Side-chain variants of a minibinder against a polyhydroxyalkanoic acid system protein

The site on this polyhydroxyalkanoic acid system protein from Planctomycetia mixes apolar side chains with charged ones, across a helical surface and a neighbouring loop and strand. A binder must fit this uneven surface while offsetting the cost of taking water away from any polar groups it buries. All structures and effects described here come from computation, with none measured in an experiment.

Target sequence: MFRFRPGRHRSARVPKFNFEIPHNLTAEEAQSRVQRFAESMESKFGDKASDMHQTWNGNTLAFGFQTFGIKIAGEIESQENKLLVRGDLPLKAVVFKGKIESEMKQLLGRFMS

Starting binder sequence: SEFEREFTKAFDEFEEAVERILLKAEERGEEEEEVAKRYNGITNRLFAILLEEGSKEERKETLKQVKKEIEELKKQ

Folding the sequences together gives this model.
């Protein structure tokens, strides 16, 4: 018989990342920098990940990849003074959330400079 | 290489152990990020290896140490 258990009752069971990266570029130039970032990441880390893909919808890059059995997917939206970065992580990857955000901020930030 | 295979296996085992731990913590009403912080020591060392920090010898020693910690974690 199913029993109700105390715990998380919220519908958002999937861990998420969501942060901003400031820049001093136009949205159009920021979009170009994000494209170069994505190409650089595929070139540099393509052999350590699988199912790498990216799709543009306007100023938003949708991306996904799988590494070490973890599927990571998200979006990078280019705006006039910032990038909006958001995505989902499987539960088992929540321990890596802080490191993932830190590394993305560092790497993307360099491309925005 | 043999090192890369060992690292991948250790990484996978850590992920599986942590997932089990987080599911049990959810049953107790604990916040997942607070529970995850308890394992920052292992997480940081796995990322150091992934990002190729330190010498090859240092990374091998680090992997050896973290594998022992993961084995203990799997017993929980």
């Amino acid at each position: 018989m199913f029993r109700f258990r105390p715990g998380r009752h919220r519908s958002a069971r999937v861990p998420k990342f969501n942060f901003e990266i400031p820049h001093n570029l136009t949205a159009e130039e920021a979009q170009s920098r994000v494209q170069r970032f994505a190409e650089s990441m595929e070139s540099k880390f393509g052999d350590k990940a699988s199912d790498m893909h990216q799709t543009w919808n306007g100023n938003t890059l949708a991306f996904g990849f799988q590494t070490f059995g973890i599927k990571i997917a998200g979006e990078i939206e280019s705006q006039e003074n910032k990038l909006l970065v958001r995505g989902d992580l499987p539960l088992k990857a929540v321990v890596f959330k802080g490191k993932i955000e830190s590394e993305m901020k560092q790497l993307l930030g360099r491309f925005m400079s | 290489s043999e090192f890369e295979r060992e690292f991948t296996k250790a990484f996978d085992e850590f992920e599986e152990a942590v997932e089990r731990i987080l599911l049990k913590a959810e049953e107790r009403g604990e916040e997942e990020e607070e529970v995850a912080k308890r394992y920052n020591g292992i997480t940081n060392r796995l990322f150091a290896i992934l990002l190729e920090e330190g010498s090859k010898e240092e990374r091998k020693e680090t992997l050896k140490q973290v594998k022992k910690e993961i084995e203990e974690l799997k017993k929980q």

The 76-residue binder meets the target with its first two helices. Helix 1 runs from the target's loop residue Phe68 to its helical residues Leu91, Val95 and Phe96, and helix 2 follows the target from Val94 to Glu103. Each trial is compared with the reference, the best design up to that point.

In trial 1, L51F in helix 2 is predicted to be neutral. Binder Leu51 lies against target Glu103, whereas the phenylalanine meets target Phe45 instead. One contact appears to compensate for the other, and the starting design remains the reference.

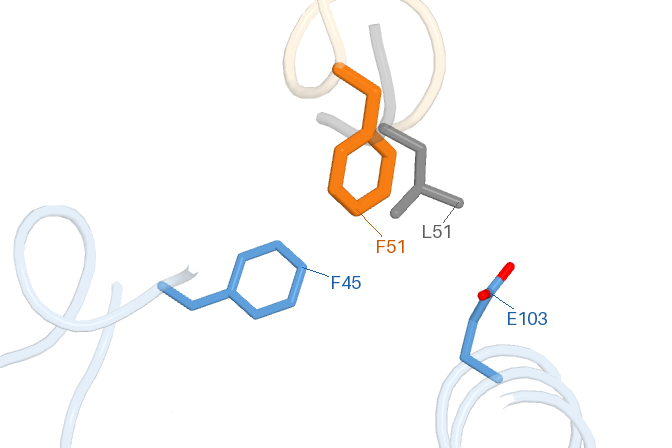
L51F with target Phe45 and Glu103; close-ups show the old side chain in gray, the new one in orange and target residues in blue. Here and below, any dashes link polar atoms that lie close in one sampled model; the text counts only contacts that most of the models share.

Trial 2 makes the mutation D12I in helix 1, and predicted affinity is much higher. Binder Asp12 only grazes target Phe68, but isoleucine rests against the ring, and binder Glu19 gains contact with target Leu91. A branched hydrocarbon probably suits the aromatic surface better than a carboxylate, which is costly to dehydrate. This variant becomes the reference.

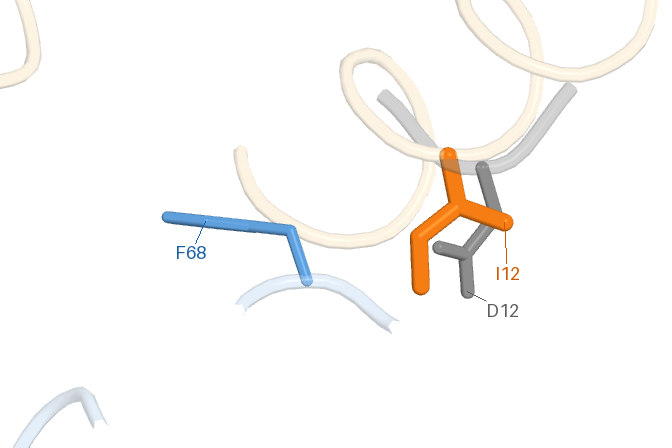
D12I beside target Phe68.

Trial 3 combines T8W, T43V and F47Y and greatly underperforms in silico. Binder residue 8 still meets target Phe68, residue 47 keeps target Phe96 and Lys99, and residue 43 extends from target Phe96 to Val95 and Lys99. Elsewhere, binder Phe7 and Glu15 lose target Phe68, and binder Leu22 loses target Val94. The seating of helix 1 may be disturbed, but no single mutation can be blamed, and none is kept.

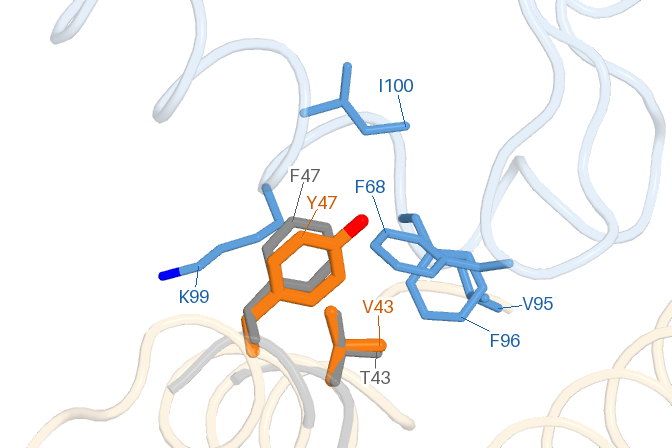
F47Y and T43V with target Val95, Phe96 and Lys99.

E32I, in trial 4, leaves predicted affinity essentially unchanged. Both glutamate and isoleucine at this helix 2 position merely brush target Leu91 and Val94, so the added hydrocarbon probably buries little surface. The reference keeps Glu32.

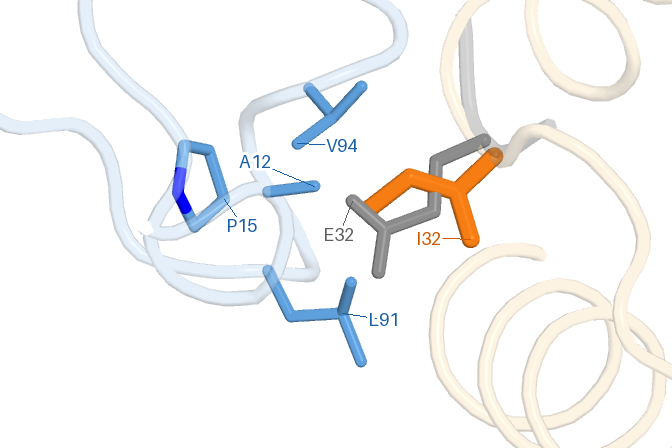
E32I near target Leu91 and Val94.

With F7L, F11M and E15P in helix 1, trial 5 outperforms the reference in silico. Binder residue 7 gives up target Phe68, while Met11 touches target Phe68 and Phe96 as the phenylalanine did. Binder Pro15 keeps target Lys92 and Phe96 and exchanges Phe68 for Ile70, and binder Thr43 gains a hydrogen bond to the backbone of target Val95. Proline usually strains a helix, but its compact apolar ring may fit here. The contributions cannot be separated, and all three mutations are carried forward.

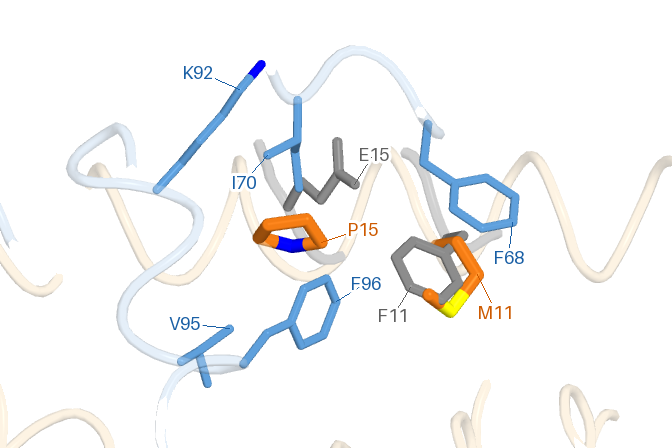
E15P and F11M with target Phe68, Ile70, Lys92 and Phe96.

Trial 6 tests M11Q, which is predicted to be strongly deleterious. Binder Met11 spans target Phe68 and Phe96, whereas glutamine reaches only Phe68. Binder Leu50 also loses target Phe68, although binder Glu32 gains target Val94. Because methionine and glutamine are similar in size, the likely cost is a polar amide in an aromatic environment. Met11 stays.

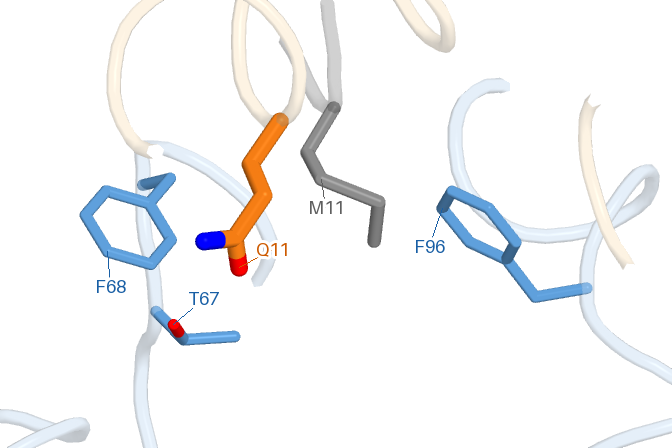
M11Q with target Thr67, Phe68 and Phe96.

In trial 7, F14M, P15Y and E26N together lower predicted affinity. Binder residue 14 keeps target Phe96 but loses Val95, Tyr15 adds contact with target Phe68 and a hydrogen bond to its backbone, and residue 26 remains peripheral. The binder also loses the contacts of Ile12 with target Phe68 and Leu22 with target Leu91, along with the Thr43 hydrogen bond. These losses plausibly outweigh the tyrosine's gains, and the reference stands.

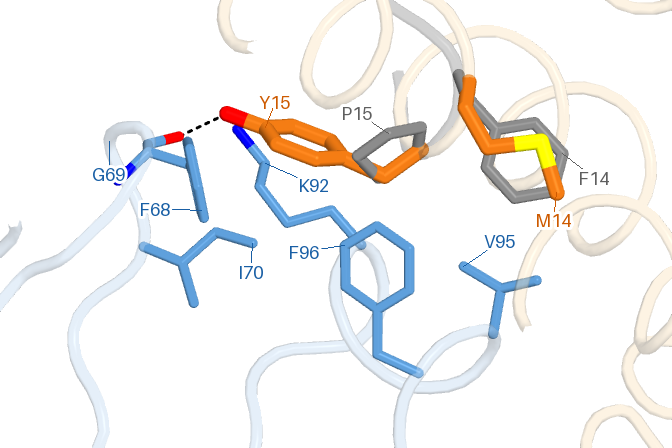
P15Y and F14M with target Phe68, Ile70, Val95 and Phe96.

Trial 8 introduces M11F, E19I and T43F and underperforms by a wide margin in silico. In the reference, Met11 meets target Phe68 and Phe96, Glu19 meets target Leu91 and Lys92, and Thr43 sits against target Val95 and Phe96. The variant cannot be placed reliably on the target, so its contacts are unknown. Earlier references accommodate Phe11, which casts suspicion on the other mutations or on the combination. All three are discarded.

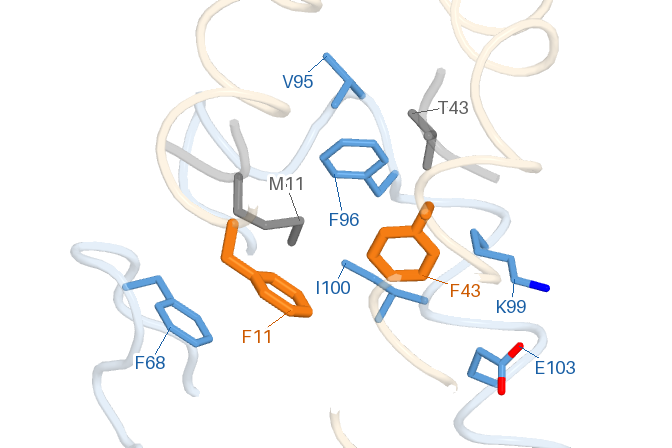
T43F and M11F with target Phe68, Val95, Phe96 and Lys99.

For I12K, E32I and T43Y in trial 9, predicted affinity is much lower. Binder Lys12 still touches target Phe68, though it brings a charge to that position, and residue 32 stays marginal. Binder Tyr43 contacts target Val95, Phe96 and Lys99 but lacks the threonine's backbone hydrogen bond. Since E32I alone is neutral in an earlier reference, positions 12 and 43 are the likelier causes. The reference is unchanged.

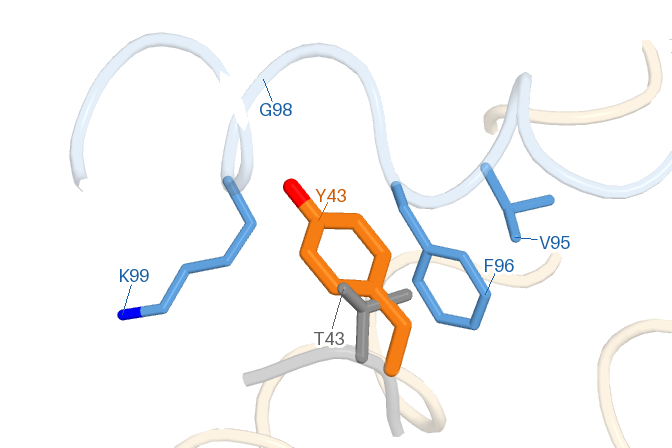
T43Y with target Val95, Phe96 and Lys99.

Trial 10 brings P15Q, L23D and E26Q into helix 1, a set predicted to be strongly deleterious. Binder Gln15 forms a hydrogen bond to the backbone of target Phe68 but loses Lys92, Asp23 gives up the leucine's contact with target Leu91, and residue 26 still only skims the target. Binder Glu19 and Leu22 also part from target Leu91 and Val94, respectively. Poorer coverage of this apolar patch may explain the result, and the set is dropped.

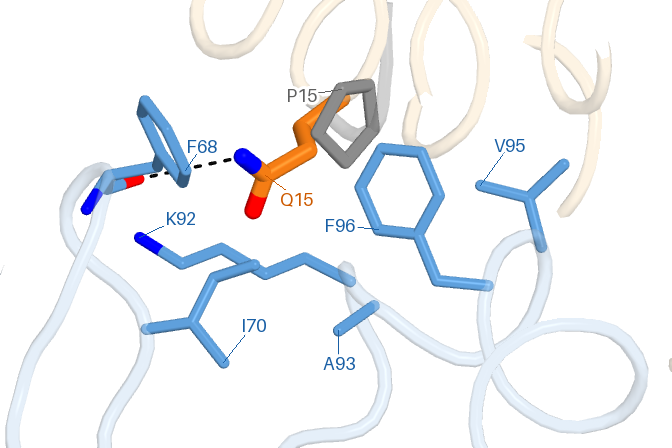
P15Q with target Phe68, Ile70, Lys92 and Phe96.

Y39W in helix 2, tested in trial 11, matches the reference in silico. Binder Tyr39 scarcely reaches target Val95, and tryptophan makes no consistent contact. Target Val94 loses binder Leu22 and Ala36 but gains binder Glu33. Position 39 seems to contribute little directly, and tyrosine is retained.

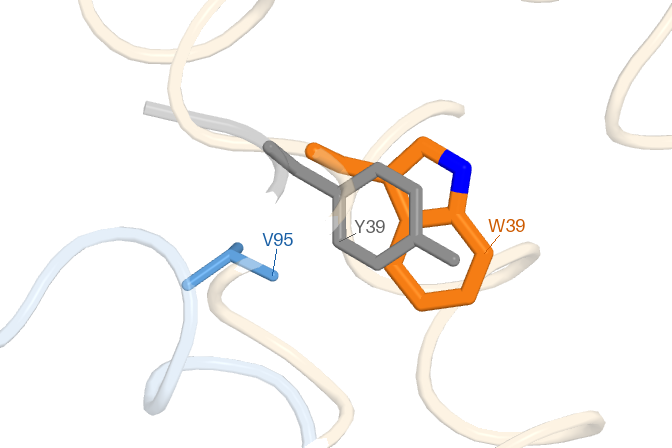
Y39W near target Val95.

Trial 12 combines E26L, E32I and T62A and is predicted to be neutral. The faint contacts of binder residue 26 move from target Arg10 and Ser11 to Leu91, residue 32 remains at the rim, and residue 62 in helix 3 has no lasting contact in either form. The new side chains probably lie too far out to be buried, and none is adopted.

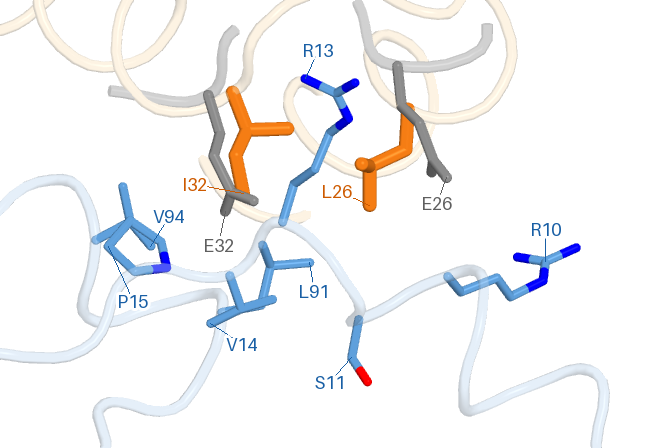
E32I and E26L with target Arg13, Leu91 and Val94.

In trial 13, P15D gives a far lower predicted affinity. The aspartate keeps target Lys92 and Phe96 and forms a hydrogen bond to the backbone of target Ala93, but loses Ile70. The binder shifts, separating its Leu22 from target Leu91 and Val94 and its Ala36 from Val94. A short carboxylate is probably hard to accommodate here, whereas the longer glutamate of earlier references may hold its charge further out. Pro15 stays.

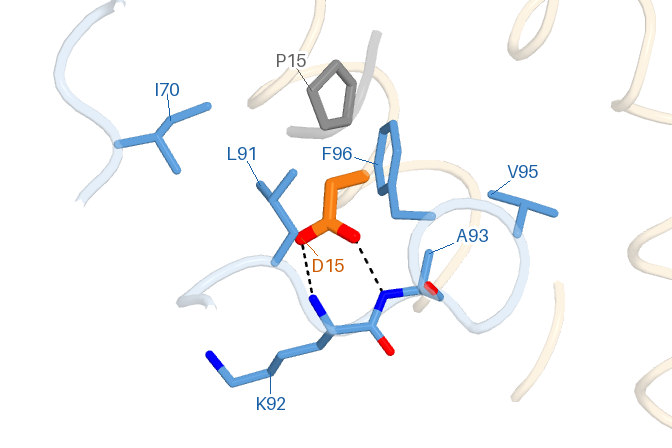
P15D with target Ile70, Lys92, Ala93 and Phe96.

Trial 14, with T8I, F14W and F47K, greatly underperforms in silico. In the reference, Thr8 touches target Phe68, Phe14 covers target Val95 and Phe96, and Phe47 meets target Phe96 and Lys99. No dependable model of the new complex emerges, so contacts cannot explain the outcome. Crowding by tryptophan or a new charge beside target Phe96 is conceivable, and the mutations are set aside.

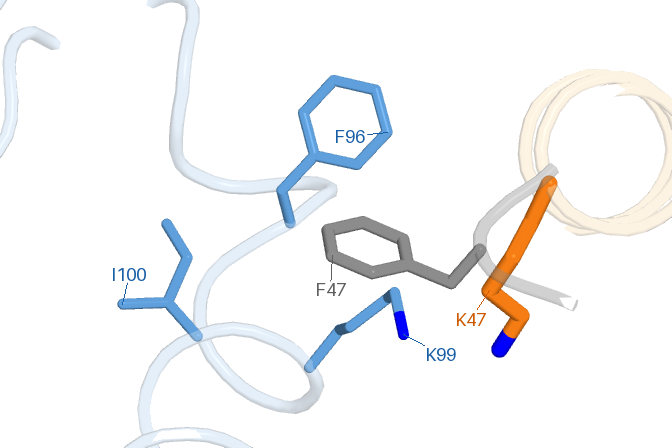
F47K with target Phe96, Lys99 and Ile100.

L7F, L22I and L51F, in trial 15, are together predicted to be beneficial. The restored binder Phe7 lightly touches target Phe68, and Ile22 keeps target Val94 while losing Leu91. Binder Phe51 now reaches target Phe45 without giving up Glu103, unlike in trial 1. That wider coverage may help, but L51F alone is neutral in the starting design, so the gain can be assigned only to the set. This variant becomes the reference.

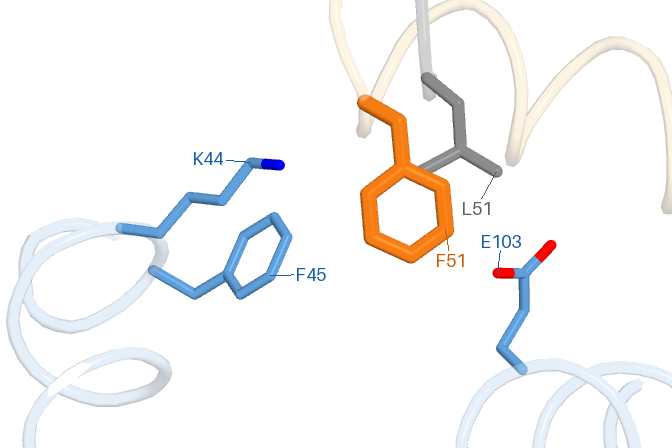
L51F with target Lys44, Phe45 and Glu103.

Trial 16 tests E32S, and predicted affinity is about the same. Binder Glu32 forms a salt bridge with target Arg13 and lies against target Val94, whereas serine only brushes target Leu91 and Val94. A salt bridge at the rim probably gains little in competition with water. Glu32 is retained.

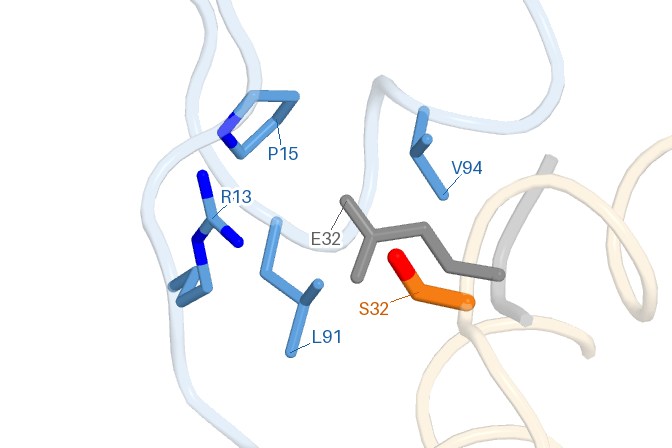
E32S with target Arg13, Leu91 and Val94.

The best design overall is that of trial 15. It differs from the start by F11M, D12I, E15P, L22I and L51F, has a confidently modelled interface, and has a much higher predicted affinity.

Final binder sequence: SEFEREFTKAMIEFPEAVERIILKAEERGEEEEEVAKRYNGITNRLFAILFEEGSKEERKETLKQVKKEIEELKKQ

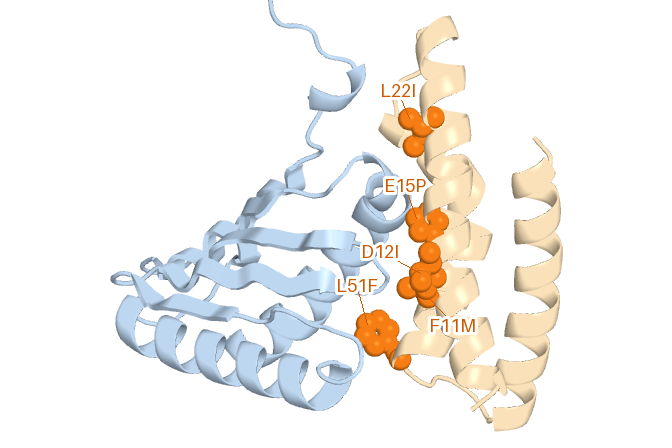
The final complex, with the target in pale blue, the binder in pale orange and side chains that differ from the start as orange spheres.

The predictions favor a continuous, largely apolar binder face over target Phe68, Val95 and Phe96. The clearest evidence comes from single mutations in helix 1, where methionine is preferred to glutamine at 11, isoleucine to aspartate at 12, and proline to aspartate at 15. Evidence from combined mutations is less certain, but supports keeping binder Phe14 and Phe47 against target Phe96, a small hydrogen-bonding threonine at 43, and Leu23 against target Leu91. In the final model, binder Val18, Ile22 and Ala36 supply aliphatic cover for target Val94 and Val95, while binder Leu50 and Phe51 extend the face to target Phe45.

The predictions disfavor polar or charged replacements at binder positions 11, 12 and 15, and combinations that enlarge residue 43 or gain a hydrogen bond at the expense of apolar contact. Changes at binder positions 32 and 39, and probably 26 and 62, offer little predicted benefit, so the priority is a close apolar fit around target Phe68 and Phe96.